# Fitting a nanobody to a RelE/StbE toxin

A protein surface that mixes greasy and charged side chains poses a double problem: a binder must cover the nonpolar groups without stranding the polar ones away from water. The site considered here was such a surface, made of strands, loops and a short helix on a bacterial mRNA interferase toxin of the RelE/StbE family.

Target sequence: MNTTICLEKTIKSISKMALIVSYFDEVVLELRQQKPLAPKHKDHILKGEWYPCRECHIRPDVLLVYIVKNNTLWLLRLGSHSELF

Starting nanobody: QVQLVESGGGSVQAGGSLRLSCAASGTTSNVVIYGWFRQAPGKEREGVAALNTILDRTYYADSVKGRFTVSLDNAKNTVYLQMNSLKPEDTALYYCAASFLLIPWPRMVREMQYWGQGTQVTVSA

A model of the two together, with the target as the first chain:
């Protein structure tokens, strides 16, 4: 599955903690394999404007917005809830 | 990196039509949003129209709704703005812009990542 790389700068700019990068890599790997995310990530479909994109928690306060379309994992937004919405 | 080059601007009488083009090059397969923005002298830049390429949704400013249409030709990597029933208040410098990220419509004017140089549209009474 192809994965967009446009969030790489965002990861570097919002966190220098190895734990956040580790959780991001874990989530992306599982999404590329189309596996269910662990419950701690609170993965769910979004409502409204960005439906049917999904949202999950890298950390309690760090959200990833994504969608799988045409065998591509699109990583669309990463940040706090207030930064994204 | 995305480069954007607008064309198709010009002068037209009120009631006329113009079609703006925005040729995109670079990593265009990663673009999630294309948008058209405009700035008249002495005014702030404002959103005109936008296309979310992932969700196939379009957005329009209330002032242009029903008169303007945004579209994308994926084969040519070219975004169009068809402008019908033009009014003098549509006179502005029009910009094409692109983003690799989703942005809520009200924030697009501030947060788009790549911008063209602009093309002038002048509508005379």
């Amino acid at each position: 599955m192809n994965t967009t790389i446009c969030l790489e700068k965002t990861i570097k700019s919002i966190s220098k903690m190895a734990l956040i990068v580790s959780y991001f890599d874990e989530v992306v790997l599982e999404l590329r394999q189309q596996k269910p995310l662990a419950p701690k990530h609170k993965d769910h479909i979004l409502k409204g404007e960005w439906y049917p994109c999904r949202e999950c928690h890298i950390r309690p306060d760090v959200l990833l917005v994504y969608i799988v379309k045409n065998n591509t994992l699109w990583l669309l937004r990463l940040g706090s809830h207030s930064e994204l919405f | 990196q995305v480069q954007l080059v607008e064309s198709g601007g010009g002068s037209v009488q009120a009631g006329g039509s113009l079609r703006l083009s925005c040729a995109a090059s670079g990593t265009t397969s990663n673009v999630v949003i294309y948008g058209w923005f405009r700035q008249a002298p002495g005014k702030e830049r404002e959103g005109v129209a936008a296309l979310n390429t992932i969700l196939d949704r379009t957005y329009y400013a209330d002032s242009v709704k029903g008169r303007f249409t945004v579209s994308l030709d994926n084969a040519k990597n070219t975004v169009y703005l068809q402008m019908n029933s033009l009014k003098p208040e549509d006179t502005a410098l029009y910009y094409c812009a692109a983003s690799f990220l989703l942005i809520p419509w009200p924030r697009m004017v501030r947060e788009m990542q790549y911008w063209g140089q602009g093309t002038q549209v002048t509508v005379s009474a």

Residues were numbered sequentially along each chain, without an antibody numbering scheme. Nothing was measured in a laboratory; every structure and effect was a computed prediction. Each variant was compared with the baseline, the best design up to that point. Swaps were always in the nanobody, whose binding loops are CDR1, CDR2 and CDR3.

## Asp30, Asp53, Leu105 and Pro111

The first variant had aspartate in place of both Asn30 (CDR1) and Thr53 (CDR2), and in CDR3 leucine in place of Trp105 and proline in place of Glu111. Glu111 had formed a salt bridge with the toxin's Arg77, while the others had only grazed the target.

Predicted affinity fell sharply, and no reliable complex emerged. Losing the bridge or constraining the backbone with proline might have contributed, but the four swaps could not be separated.

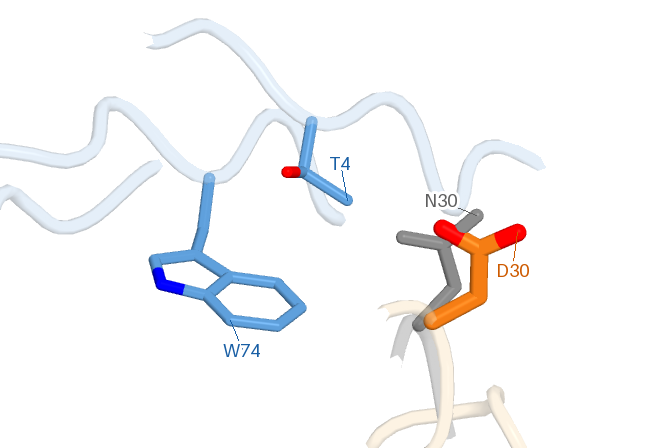
Aspartate in place of Asn30 near the toxin's Thr4 and Trp74, with the old side chain gray, the new one orange and target residues blue. Each close-up shows one of several predicted models, with close polar atoms joined by dashes; the text counts only contacts that most of the models share.

## Leu30, Phe55, Phe101 and Leu111

Leucine went in place of Asn30 and Glu111, and phenylalanine in place of Leu55 (CDR2) and Leu101 (CDR3). Leu55 had rested against the toxin's Trp50 and Cys53, and Leu101 against its Leu7 and Leu76.

The set was expected to hurt badly, and its binding geometry was uncertain. Rigid rings may have fitted poorly where leucines had sat, although the bridge to Arg77 was also removed.

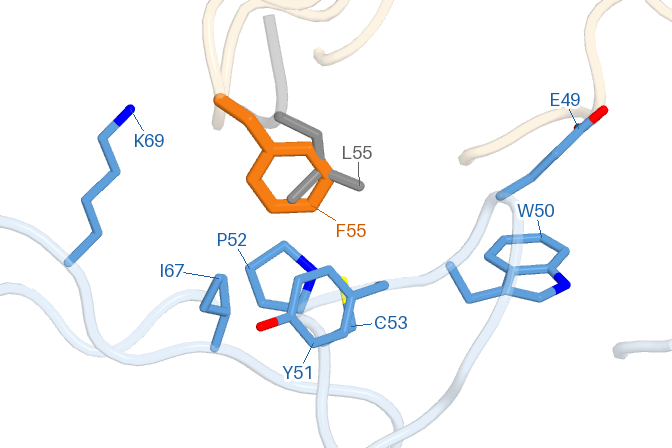
Phenylalanine in place of Leu55, with the target's Glu49 through Cys53, Ile67 and Lys69.

## Gly54, Tyr56, Phe102 and Arg111

This variant carried glycine in place of Ile54, tyrosine in place of Asp56, phenylalanine in place of Leu102 and arginine in place of Glu111. Ile54 had covered the toxin's Ile67 and Trp74. Leu102 had nestled against its Trp50, Leu76 and Arg77, hydrogen bonding to the last two through its backbone.

A steep fall in predicted affinity followed, with no dependable pose. Plausibly, glycine left a hole, phenylalanine crowded its neighbors, or Arg111 repelled the target's Arg77.

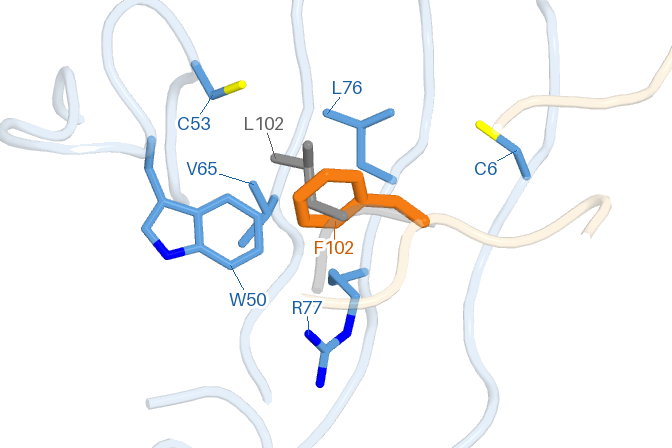
Phenylalanine in place of Leu102, among target residues including Trp50, Val65, Leu76 and Arg77.

## Asn56

Asparagine in place of Asp56 neutralized a CDR2 residue that had only brushed the toxin's Lys69.

Predicted affinity held steady, so the baseline stayed. Asn56 brushed the same lysine, and the nanobody's Val32 lost contact with the target's Leu76. The charge apparently mattered little in this design.

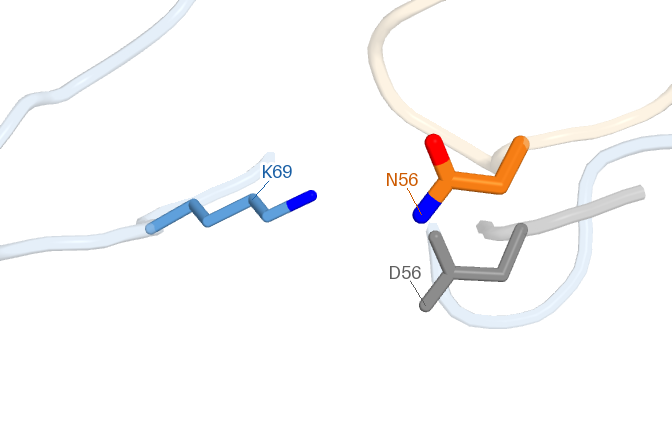
Asparagine in place of Asp56, beside the target's Lys69.

## Leu54, Val104, Ala107 and Asp111

Leucine in place of Ile54 accompanied three CDR3 swaps: valine in place of Pro104, alanine in place of Arg107 and aspartate in place of Glu111. Pro104 had touched the toxin's Trp50, and Arg107 had hydrogen bonded to the backbone of its Glu83 and Phe85.

Together they were expected to hurt severely, and the nanobody could not be placed with confidence. Alanine cannot make arginine's side-chain hydrogen bonds, which offered one possible explanation.

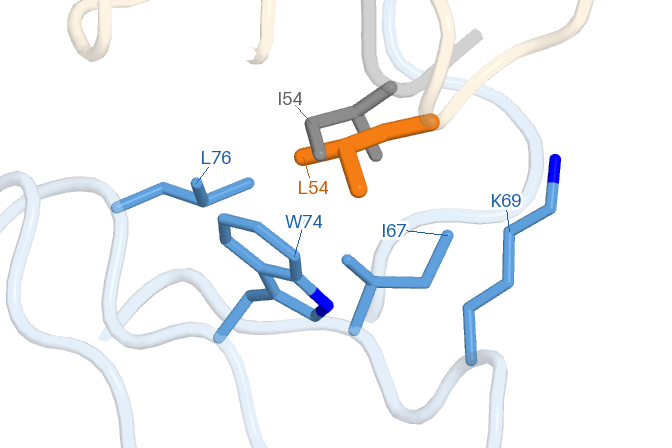
Leucine in place of Ile54, with the target's Ile67, Lys69, Trp74 and Leu76.

## Arg104

Arginine in place of Pro104 put a long, positive side chain where a compact ring had met the toxin's Trp50.

Predicted affinity rose, and this variant became the baseline. Arg104 kept the Trp50 contact, reached the target's Phe85 and formed a salt bridge with its Glu49. The nanobody's Arg107 also gained a hydrogen bond to the backbone of the toxin's Ser82 and no longer sat close to the like-charged Arg77. Arginine probably suited the spot because its hydrocarbon stem could lie against aromatic rings while its tip paired with the acid.

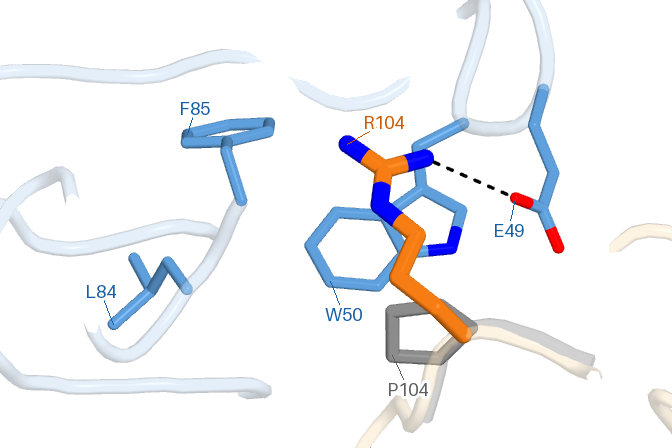
Arginine in place of Pro104, with the target's Glu49, Trp50, Leu84 and Phe85.

## Leu100, Asp101, His104 and Tyr107

CDR3 received leucine in place of Phe100, aspartate in place of Leu101, histidine in place of Arg104 and tyrosine in place of Arg107. Phe100 had leaned on the toxin's Cys6, Leu101 touched the target only lightly in this baseline, and both arginines made the polar contacts just described.

Predicted affinity dropped far below the baseline, leaving no trustworthy pose. Histidine is shorter and mostly neutral, so it probably could not sustain the bridge to Glu49, though any of the swaps might have contributed.

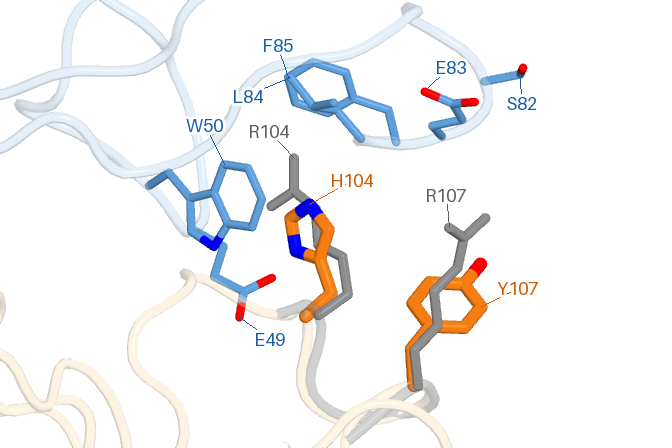
Histidine in place of Arg104 and tyrosine in place of Arg107, laid onto the earlier design's pose near the target's Glu49, Trp50 and Ser82 through Phe85.

## Glu53

Glutamate in place of Thr53 added a negative charge at a CDR2 position that had skimmed the toxin's Lys69.

The swap was expected to hurt and was dropped. Glu53 likewise skimmed the lysine, forming no salt bridge. The contacts did not explain the loss.

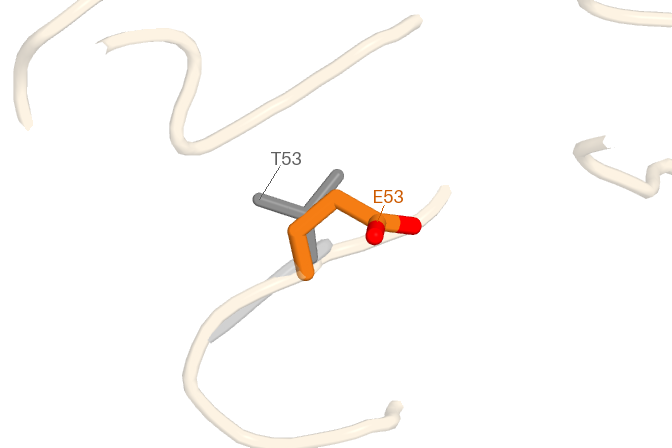
Glutamate in place of Thr53, with no target residue near enough to draw.

## Val55, Lys104, Asp106 and Ala109

Here valine stood in place of Leu55, lysine in place of Arg104, aspartate in place of Pro106 and alanine in place of Val109. Leu55 had lain against the toxin's Trp50 and Cys53, and Arg104 had engaged its Glu49, Trp50 and Phe85. The other two, in CDR3, had no lasting target contact.

The combination was expected to help, and all four swaps entered the baseline. Val55 now met the toxin's Tyr51 and Pro52. Lys104 preserved the salt bridge and aromatic contacts and also lay along Glu49, while Asp106 and Ala109 still made no steady contact.

Elsewhere, the nanobody's Asn30 reached the toxin's Cys6, Trp105 made a backbone hydrogen bond to Glu49, and Arg57 moved a hydrogen bond from the backbone of Glu49 to that of Gly48. The Val32 contact with Leu76 disappeared, as did the Glu111 bridge to Arg77, which was evidently dispensable here. The loops may have settled into a better fit, but no single swap could take the credit.

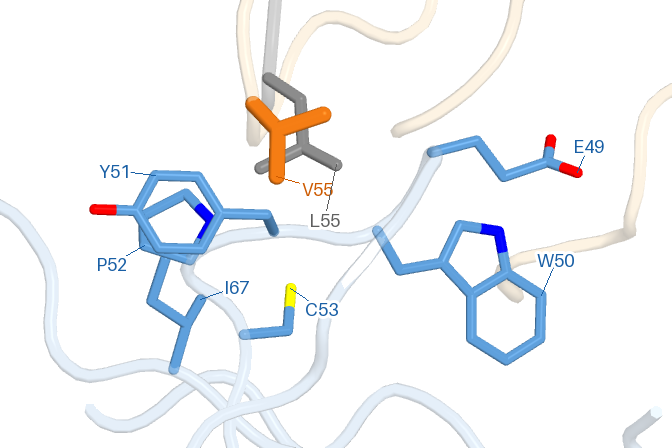
Valine in place of Leu55, with the target's Glu49 through Cys53 and Ile67.

## Met54, Val101, Phe104 and Glu105

The swaps were methionine in place of Ile54, valine in place of Leu101, phenylalanine in place of Lys104 and glutamate in place of Trp105. Ile54 had covered the toxin's Ile67 and Trp74, Leu101 now rested on its Cys6 and Arg77, and the other two had bonded to its Glu49.

Predicted affinity plunged, and the model found no convincing arrangement. Removing a positive charge and adding a negative one beside Glu49 may have turned attraction into repulsion.

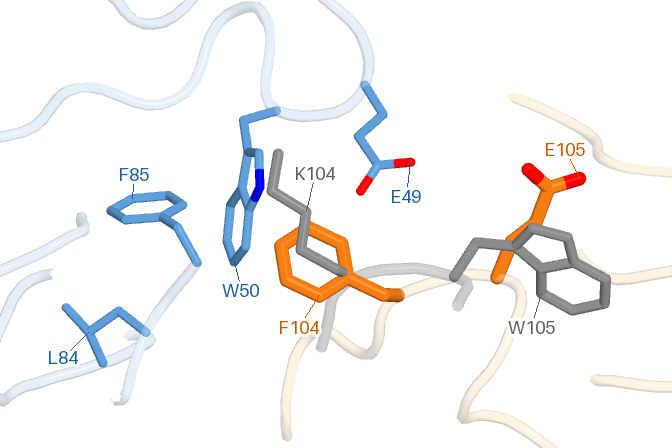
Phenylalanine in place of Lys104 and glutamate in place of Trp105, with the target's Glu49, Trp50, Leu84 and Phe85.

## Thr29

Threonine in place of Ser29 added a methyl group in CDR1, at the fringe of the toxin's Trp74.

The swap was expected to make little difference and was not kept. Thr29 remained peripheral, and a new backbone hydrogen bond between the nanobody's Thr53 and the target's Lys69 brought no evident benefit.

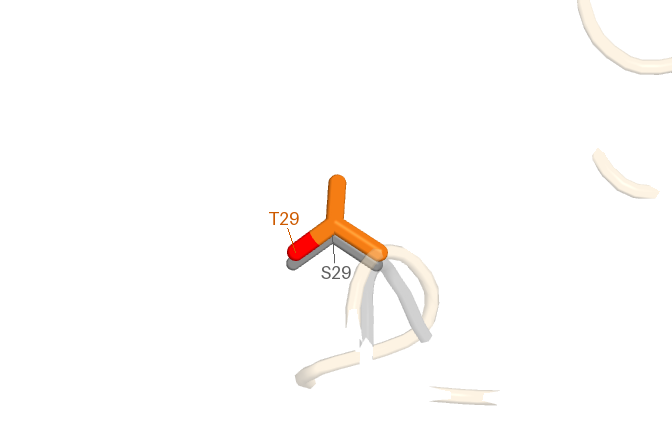
Threonine in place of Ser29, with no target residue close enough to show.

## Gln52, Gln56, Gln104 and Lys107

Glutamine went in place of Asn52, Asp56 and Lys104, and lysine in place of Arg107. Asn52 (CDR2) had grazed the toxin's Trp50. In this baseline Asp56 formed a salt bridge with the target's Lys69, Lys104 with its Glu49, and Arg107 bonded to the backbone of its Ser82, Glu83 and Phe85.

Predicted affinity fell, and the baseline stood. Gln104 kept the packing but lost the bridge, Gln52 and Gln56 made no steady contact, and Lys107 bonded only to Phe85. The nanobody's Val55 also left the target's Tyr51, while Arg57 regained its bond to Glu49. The loss suggested that packing alone was insufficient, and that lysine's single amino group was a poor substitute for arginine's broad tip, although neither effect was isolated.

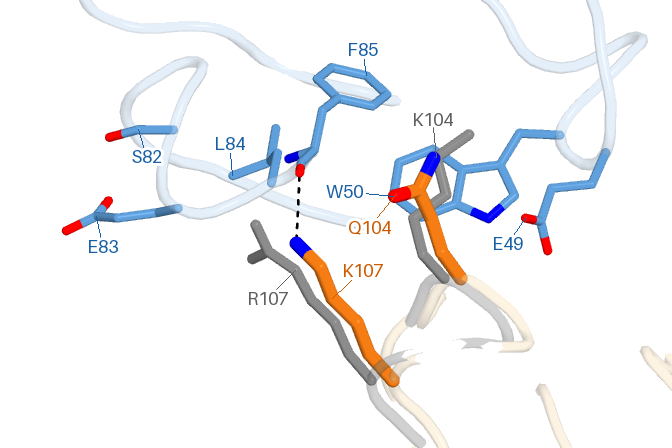
Glutamine in place of Lys104 and lysine in place of Arg107, with the target's Glu49, Trp50 and Ser82 through Phe85.

## Tyr30, Trp101, Glu102 and Val104

This variant combined tyrosine in place of Asn30, tryptophan in place of Leu101, glutamate in place of Leu102 and valine in place of Lys104. The first two had touched the toxin's Cys6, Leu102 had lain against its Trp50 and Leu76, and Lys104 had paired with its Glu49.

The changes were expected to hurt greatly, and no credible pose remained. Burying a carboxylate against nonpolar groups is costly, making Glu102 one suspect, alongside the added bulk and the lost bridge.

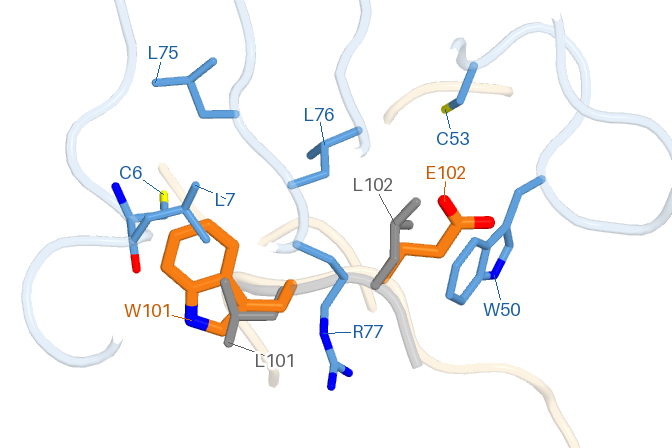
Tryptophan in place of Leu101 and glutamate in place of Leu102, laid onto the earlier design's pose near target residues including Cys6, Trp50, Leu76 and Arg77.

## Lys29

Lysine in place of Ser29 brought a positive charge to the position bordering the toxin's Trp74.

Predicted affinity was essentially unchanged, and serine stayed. Like threonine, lysine made only glancing contact, probably because this position lay largely outside the interface.

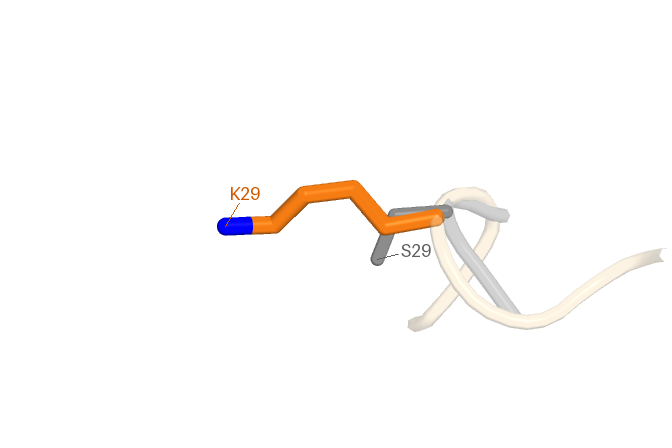
Lysine in place of Ser29, with no target residue within drawing range.

## His59

Histidine in place of Tyr59 altered a CDR2 ring that had both leaned on and hydrogen bonded to the toxin's Glu49.

The expected effect was neutral, so the baseline was retained. His59 kept the packing without the hydrogen bond. The nanobody's Arg57 gained a bond to the Glu49 backbone, and Leu101 lost contact with the target's Cys6. The tyrosine's bond was apparently either minor or compensated.

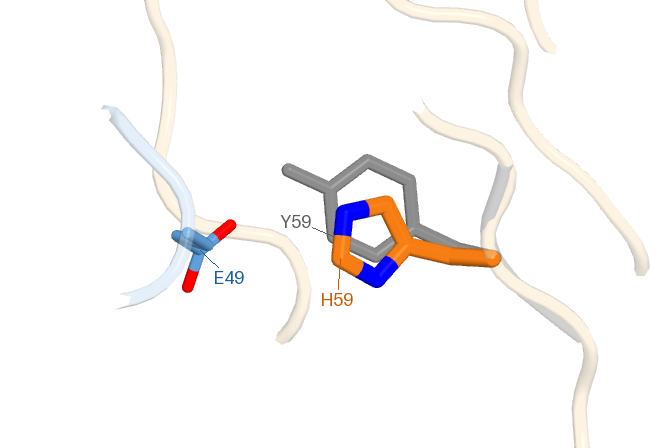
Histidine in place of Tyr59, beside the target's Glu49.

## Val59, Phe102, Leu103 and Tyr107

Valine in place of Tyr59 came with phenylalanine in place of Leu102, leucine in place of Ile103 and tyrosine in place of Arg107. Ile103 (CDR3) had barely met the toxin, whereas the others had engaged, respectively, its Glu49, its Trp50 and Leu76, and its C-terminal backbone.

Predicted affinity fell heavily, without a well-defined complex. Crowding at position 102 or the loss of Arg107's hydrogen bonds could have been responsible.

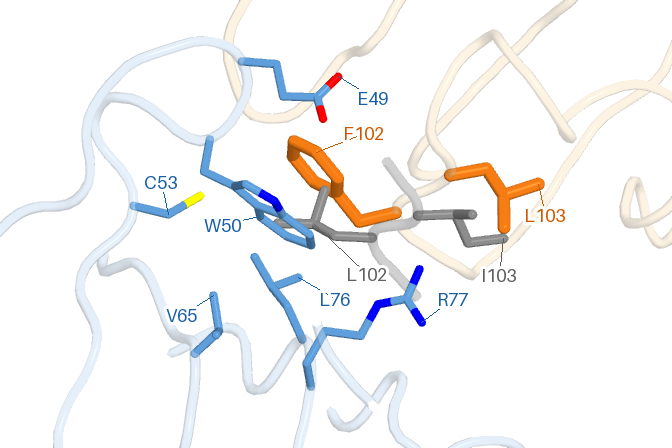
Phenylalanine in place of Leu102 and leucine in place of Ile103, with target residues including Glu49, Trp50, Leu76 and Arg77.

## What this target wants from a binder

The best design differed from the start by Val55, Lys104, Asp106 and Ala109. Its predicted affinity was far higher than the starting nanobody's, though its modelled interface was only moderately confident.

Final nanobody: QVQLVESGGGSVQAGGSLRLSCAASGTTSNVVIYGWFRQAPGKEREGVAALNTIVDRTYYADSVKGRFTVSLDNAKNTVYLQMNSLKPEDTALYYCAASFLLIKWDRMAREMQYWGQGTQVTVSA

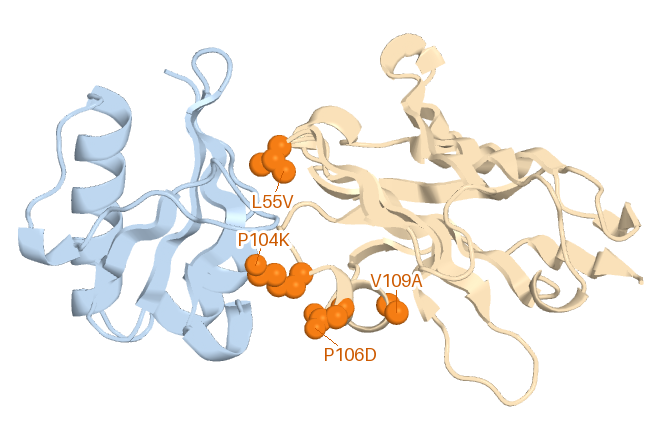
The whole final complex, with the target pale blue, the binder pale orange and side chains that differ from the start as orange spheres.

The predictions most clearly favored a long, positive side chain at binder position 104, able to lie against the toxin's Trp50 and Phe85 while pairing with Glu49. They also favored keeping Ile54 over the target's Ile67 and Trp74, Leu102 against its Trp50 and Leu76, and Arg107 at its C-terminal backbone. Every variant altering those three fared worse, but always alongside other swaps, so the evidence was indirect. Around that core, the nanobody's Val55 met the toxin's Tyr51 and Pro52, while Phe100 and Leu101 covered its Cys6.

Binder position 29 tolerated threonine or lysine, and position 59 accepted histidine. The predictions argued against glutamate at 53 and, more tentatively, against larger rings or acids at 101 and 102 and against giving up the positive charge that faced Glu49.